# Substitutions in an antibody Fv against an ArsR family regulator

The target was an ArsR family transcriptional regulator from Aeromonas.

Target sequence: MSGKEFVLEDQRLIILKELKDQNGYETNDSILDVVLESWGHRISRDAVRTQICWLEEQNLVTTRTMGEYLIAKLTSRGFDVAKGDATVPGVKKPRPE

Starting Fv, numbered sequentially along each chain: VH: QVQLVQSGAEVKKPGSSVKVSCKASGGTSSDYERHWVRQAPGQGLEWMGIIFLSKGNTYYNQRFKGRVTITADESTSTAYMELSSLRSEDTAVYYCARRPPFHRGTRLPGVWGQGTLVTVSS VL: DIVMTQTPLSLSVTPGQPASISCRSSQSIPPFLGKILLHWYLQKPGQSPQLLIYEVSNRFSGVPDRFSGSGSGTDFTLKISRVEAEDVGVYYCMQSRKLQPTFGQGTKLEIK

The two are predicted to dock like this:
């Protein structure tokens, strides 16, 4: 696994875990951009959207557009992955506690 | 080692604005973000907002939304906090802070500026 | 959104005696990426706040081992095993689990 792939897998996990903690299990790409940056991932808003779309392709989130915002919402499988109860290639495994 | 140096004390009239600066110097850790926190006389600490210097992304305490604007100049490692429509209740010491050296996340203010007293009186 | 409530708001301690400060959050502070983002600060008289304990139980650089932190969920505790004169000031807990961090209201520690 390349260092680039590892970083993307971490970003995807952070997105899923943030969505799990949001009321209604959803938020917009602008908030996810700030969340990722607060965890050290300095990526463009377009790159955030790319990760959201990748997660949708894996059926881990659904999306809808609201004005200039892309809203991501967890699916039940996305919830299980965020929680650590399921595994998907391309998403970092949560660390054991 | 890393220091945050803030601009000097200010006396302001109600309805005006104040802009406080916060410059980072020294240390070996990259300068990534700046928190702003205020403390009214005899009161506790109140978080106001954060800026990430590279992209200029900000996030504000909802209580101050519309009155606070945080900006930065990455090239000089300087952040600015502007509070508009000042009221007597805004009299406080305003602190900036950043993550400690060698910590990766930005959710831990660990290096603090000396504070800037802003007095709002008529 | 998360309210942090400290008890007591003030305490007066004889030098050499222990002290304990409680911090309770209005909602659970679960781990994020393996870390519970609950921290403790000391503001000595006339000084800026200084970090004491981060992520519940880790002492920051230069903090004496008489300071310890513990807790999970909604209940967190800072303990000082033997209070010294230099420990005077106001102690704050702070959560940064949410994008908007919040501080407790502070606990003033004085020497009897």

All binding outcomes here came from scoring the interfaces of predicted structures, and nothing was measured.

## 1. Heavy Arg107Tyr

Heavy Arg107Tyr, in CDR-H3, reduced predicted binding relative to the starting design, which remained the reference. Arginine had hydrogen-bonded to target Ser38 and packed against Ser38 and Trp39, whereas tyrosine kept only the Trp39 contact. New salt bridges elsewhere did not compensate, suggesting that the polar contact with the serine mattered.

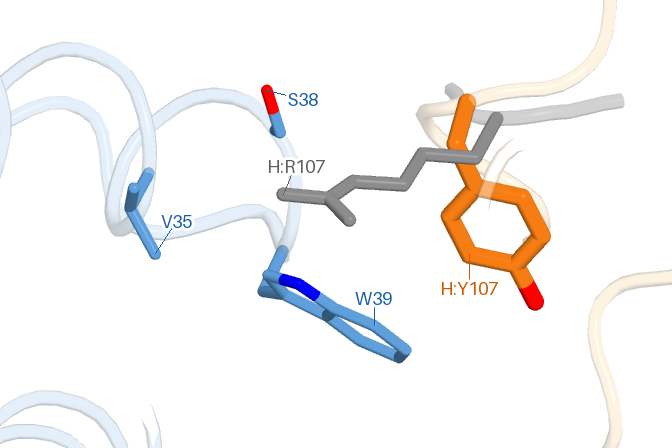
Heavy Arg107Tyr, with the old side chain gray, the new one orange, and target Val35, Ser38 and Trp39 blue. Throughout, dashed lines are the polar contacts of just the one model drawn; the discussion ignores those that don't recur across predictions.

## 2. Heavy Tyr59Met and Thr106Leu, light Leu99Phe

Combining heavy Tyr59Met and Thr106Leu with light Leu99Phe was predicted to be severely damaging. In the reference, heavy Tyr59 lay against target Ile31, light Leu99 met target Val34, and heavy Thr106 hydrogen-bonded to the backbone of target Ser38. The candidate could not be placed reliably on the target, and no single substitution could be blamed.

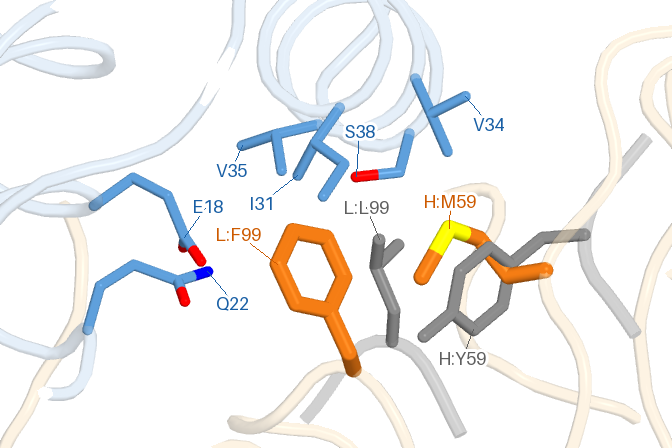
Light Leu99Phe and heavy Tyr59Met, with target residues including Ile31, Val34 and Val35.

## 3. Heavy Tyr32Trp, light Phe32Tyr and Leu99Thr

The candidate carrying heavy Tyr32Trp with light Phe32Tyr and Leu99Thr was far inferior by the score. Heavy Trp32 packed against target Gly40 and Arg42 but lost tyrosine's hydrogen bond to the target Glu37 backbone. Light Tyr32 preserved the old contacts, while the smaller, polar light Thr99 gave up packing on target Val34. Either loss could have contributed.

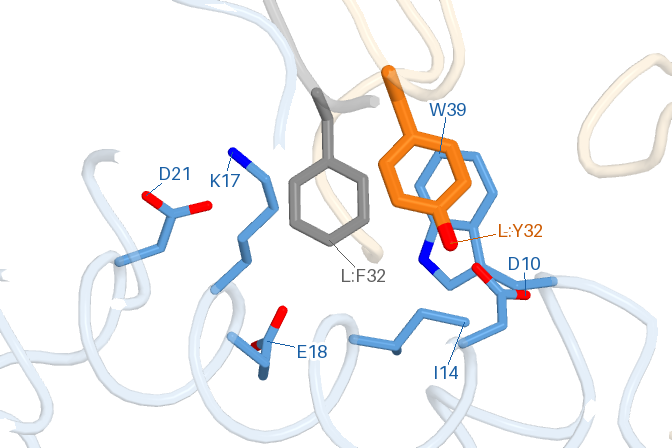
Light Phe32Tyr, with target residues including Ile14, Lys17 and Trp39.

## 4. Light Lys98Arg

Predicted binding was essentially unchanged by light Lys98Arg, which was not kept. Lysine had only grazed target Asp21, and arginine packed against it. The positive charge was conserved, and the closer contact apparently added little.

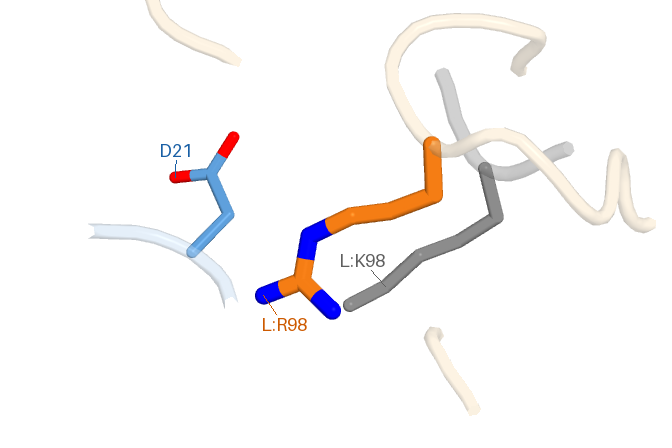
Light Lys98Arg beside target Asp21.

## 5. Light Phe32Met

Light Phe32Met, in CDR-L1, was predicted to be tolerated, but the reference kept phenylalanine. Methionine maintained packing against target Lys17 and Trp39 while losing Ile14. A flexible hydrophobic side chain thus seemed able to stand in for the ring.

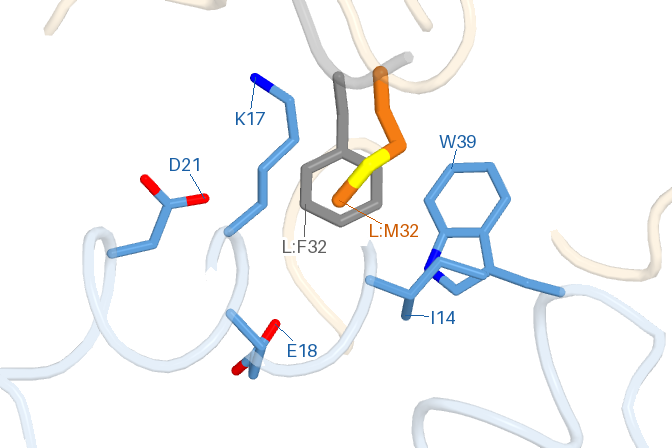
Light Phe32Met, with target residues including Ile14, Lys17 and Trp39.

## 6. Heavy Phe52Lys

The predicted effect of heavy Phe52Lys, in CDR-H2, was negative. Phenylalanine had rested on target Glu37 and Ser38. Lysine left Ser38 and formed salt bridges with target Asp33 and Glu37, plus a hydrogen bond to the Ile43 backbone. However, heavy Lys55 lost its own bonds to target Asp33 and Ile43, so the new lysine appeared largely to take over a neighbour's partners at the cost of aromatic packing.

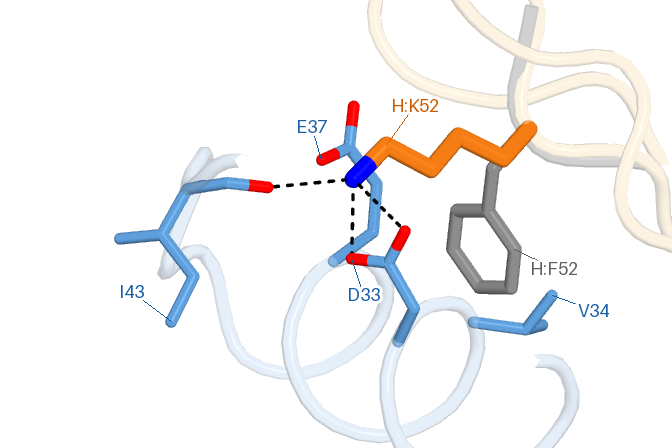
Heavy Phe52Lys near target Asp33, Val34, Glu37 and Ile43, with the old binder laid onto the new pose.

## 7. Heavy Asn57Thr

Heavy Asn57Thr was about level with the reference by the score and was not adopted. Asparagine had hydrogen-bonded to target Asp33 and Glu37, while threonine reached only Glu37. A new salt bridge from heavy Lys55 to that glutamate may have offset the loss.

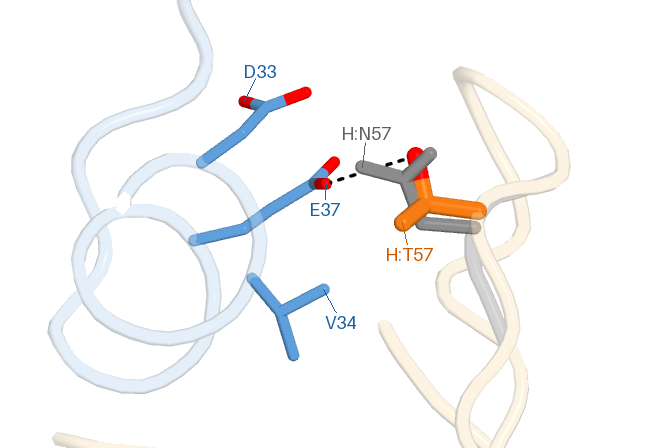
Heavy Asn57Thr with target Asp33, Val34 and Glu37.

## 8. Heavy Lys55Val

Heavy Lys55Val was expected to reduce affinity sharply. Lysine had supplied a salt bridge to target Asp33 and a hydrogen bond to the Ile43 backbone, neither possible for a valine side chain. No dependable binding arrangement emerged, suggesting that lysine helped position this version of CDR-H2.

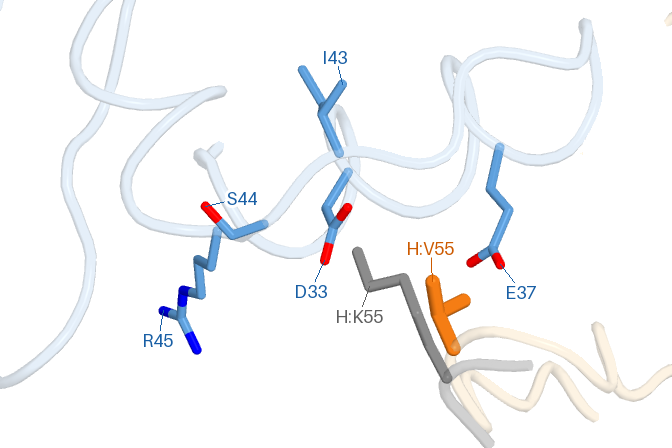
Heavy Lys55Val laid onto the earlier pose, with target residues including Asp33, Glu37 and Ile43.

## 9. Heavy Glu33Asp

Heavy Glu33Asp, in CDR-H1, improved predicted binding, and this candidate became the reference. The substitution shortened the side chain while preserving its charge. Neither residue touched the target consistently, so the contacts did not explain the gain.

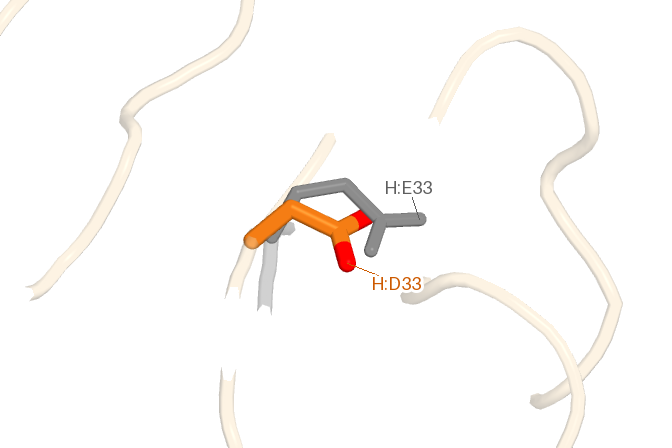
Heavy Glu33Asp, with no target residue close enough to be drawn.

## 10. Heavy Lys55Met

Heavy Lys55Met had a strongly negative predicted effect. Lysine in the reference bonded to target Asp33 and the Ile43 backbone and packed against Arg42. Methionine offered similar length without charge, and its complex could not be modelled with confidence. Length alone appeared insufficient in this background.

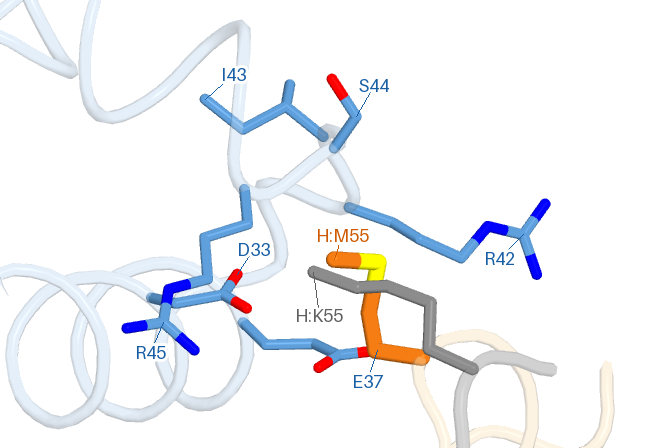
Heavy Lys55Met laid onto the earlier pose, with target residues including Asp33, Arg42 and Ile43.

## 11. Heavy Tyr32Leu and Tyr59His, light Leu37Gly

Predicted binding was reduced by heavy Tyr32Leu and Tyr59His together with light Leu37Gly. Heavy Leu32 lost tyrosine's hold on target Glu37 and Arg42, and heavy His59 left target Ile31 and merely brushed Val34. Light Gly37 had no side chain to replace leucine against target Trp39. Lost packing was a plausible cause, although the substitutions were not tested separately.

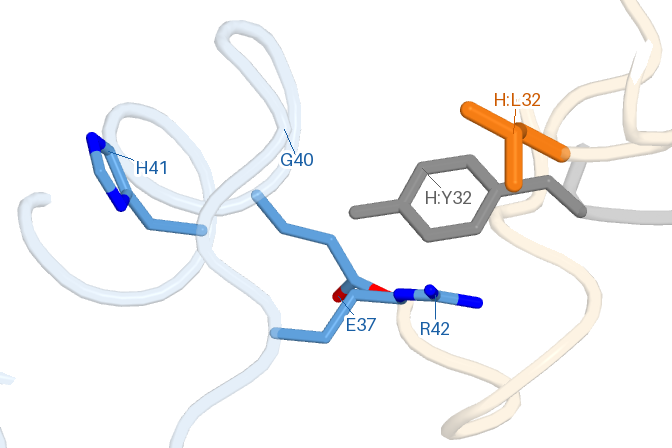
Heavy Tyr32Leu with target Glu37, Gly40, His41 and Arg42.

## 12. Heavy Gly105Ser

The predicted effect of heavy Gly105Ser was neutral, leaving the reference as it was. Serine packed against target Trp39, which glycine had scarcely reached, and heavy Arg104 also engaged that tryptophan. Heavy Arg107 lost packing on target Ser38, perhaps cancelling these gains.

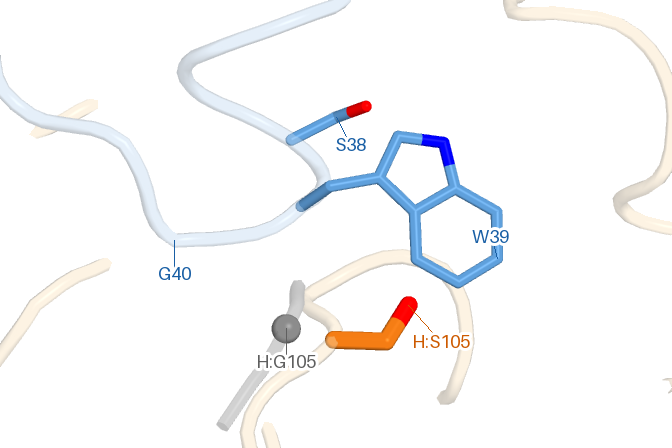
Heavy Gly105Ser with target Ser38, Trp39 and Gly40.

## 13. Heavy Asn57Ser and Gly105Ser, light Arg97Lys

Together, heavy Asn57Ser and Gly105Ser and light Arg97Lys were expected to enhance affinity, and all were carried into the new reference. Heavy Ser57 kept the hydrogen bond to target Glu37 but not Asp33, and heavy Ser105 again met target Trp39. Light Lys97 preserved the salt bridge to target Asp21 and added packing there. Since heavy Gly105Ser alone had been neutral, the gain probably required at least one of the other substitutions.

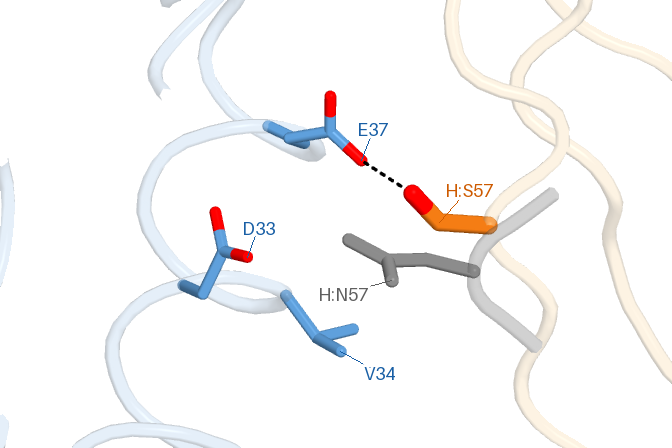
Heavy Asn57Ser with target Asp33, Val34 and Glu37.

## 14. Heavy Lys55Met

Heavy Lys55Met, made on this reference, was predicted to be advantageous and was retained. Methionine gave up lysine's bonds to target Asp33 and the Ile43 backbone, kept packing against Glu37, and extended that packing to Ile43 and Ser44. Heavy Tyr32 gained a hydrogen bond to the target His41 backbone, and heavy Ser54 met target Arg42.

The same substitution had been strongly negative in candidate 10. The intervening substitutions, possibly including the smaller serine at nearby heavy position 57, apparently allowed nonpolar packing to replace a charged anchor.

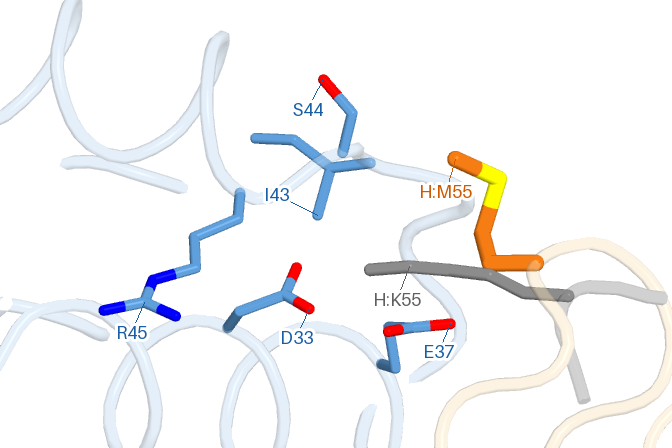
Heavy Lys55Met, with target residues including Glu37, Ile43 and Ser44.

## 15. Light Phe32Trp

By the score, light Phe32Trp was inferior to the reference. Both rings packed against target Lys17, Glu18 and Trp39, but the candidate lost the contact between light Lys35 and target Trp39. Since methionine had been tolerated earlier, the extra bulk may have disturbed the loop.

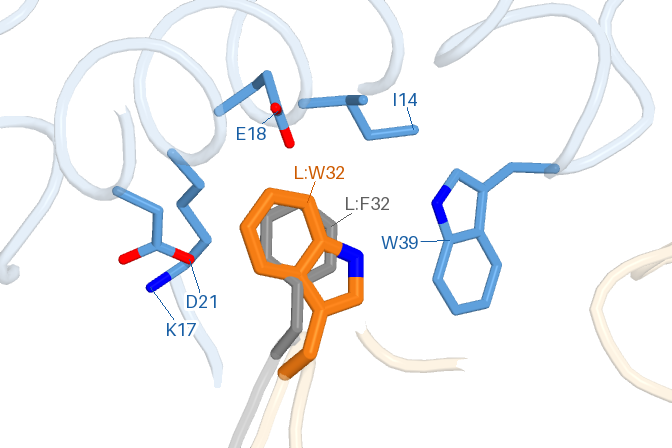
Light Phe32Trp, with target residues including Lys17, Glu18 and Trp39.

## 16. Light Gly34Ala

Light Gly34Ala left predicted binding about unchanged and was not kept. Glycine had made only glancing contact with target Glu97. Alanine's methyl group reached target Arg95, and light Pro31 met target Glu97, but these contacts near the end of the target chain seemed to contribute little.

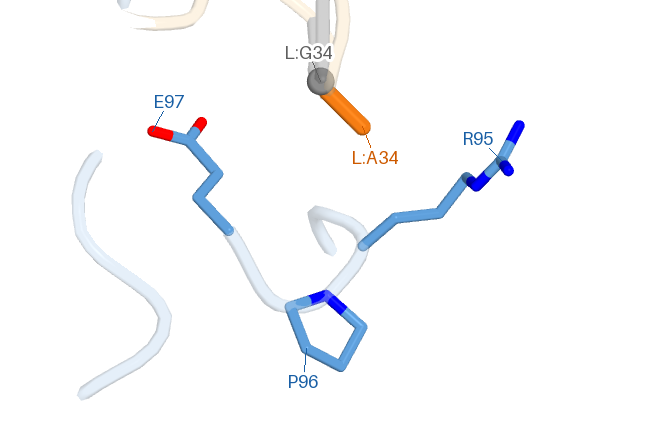
Light Gly34Ala with target Arg95, Pro96 and Glu97.

## 17. Heavy Asp33Glu and Ser57Asn, light Lys97Arg

Restoring starting residues through heavy Asp33Glu and Ser57Asn and light Lys97Arg greatly reduced predicted binding. The Fv sat differently: heavy Asn57 bonded to the target Gly40 backbone instead of Glu37, light Arg97 lacked the salt bridge to target Asp21, and heavy position 33 still made no consistent contact. Heavy Met55 and Ser105 remained, which suggested that the methionine depended on one or more of the residues just replaced.

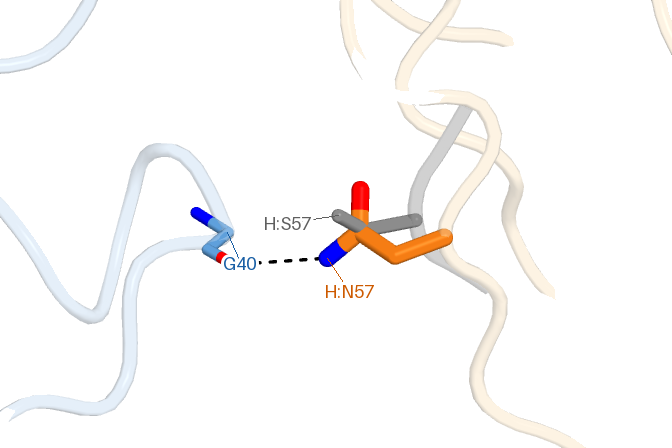
Heavy Ser57Asn near target Gly40, with the old binder laid onto the new pose.

## The final design and what the predictions favored

Candidate 14 was the overall best, with a confidently predicted interface, and was far superior to the start by the score. It carried heavy Glu33Asp, Lys55Met, Asn57Ser and Gly105Ser, and light Arg97Lys.

Final sequence: VH: QVQLVQSGAEVKKPGSSVKVSCKASGGTSSDYDRHWVRQAPGQGLEWMGIIFLSMGSTYYNQRFKGRVTITADESTSTAYMELSSLRSEDTAVYYCARRPPFHRSTRLPGVWGQGTLVTVSS VL: DIVMTQTPLSLSVTPGQPASISCRSSQSIPPFLGKILLHWYLQKPGQSPQLLIYEVSNRFSGVPDRFSGSGSGTDFTLKISRVEAEDVGVYYCMQSKKLQPTFGQGTKLEIK

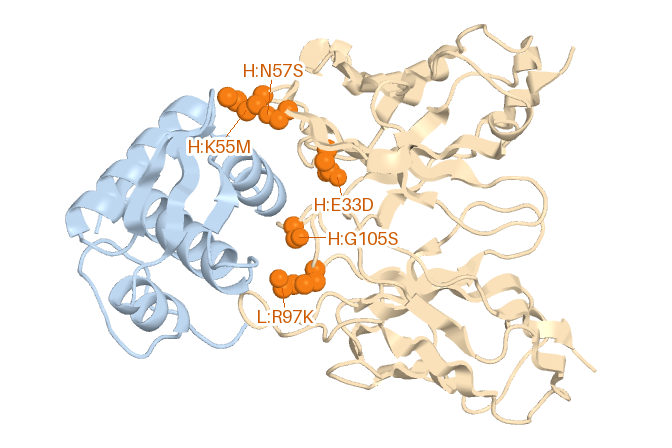
The final complex, with the target pale blue, the binder pale orange and side chains that differ from the start as orange spheres.

The predictions favored packing and hydrogen bonds along the target helix bearing Val34, Glu37, Ser38 and Trp39, and on the loop after it. Aromatic heavy Tyr32 and Phe52 covered target Glu37, while small, polar heavy Ser57 bonded to it. Heavy Thr106 and Arg107 supplied hydrogen bonds to target Ser38. Hydrophobic light Phe32, Leu33 and Leu37 joined CDR-H3 around target Trp39, and heavy Tyr59 and light Leu99 covered target Val34. Several of these positions were changed only in groups or not at all, so their individual needs remained uncertain.

The favored design also had a positive side chain at light 97 facing target Asp21, and aspartate at heavy 33, whose benefit was unexplained. At heavy 55, lysine was preferred in the earlier backgrounds, and methionine was favored only with the other retained substitutions present. The predictions argued against tyrosine at heavy 107, lysine at heavy 52, tryptophan at light 32, shrinking several packing residues together, and removing the charge at heavy 55 without those supporting substitutions.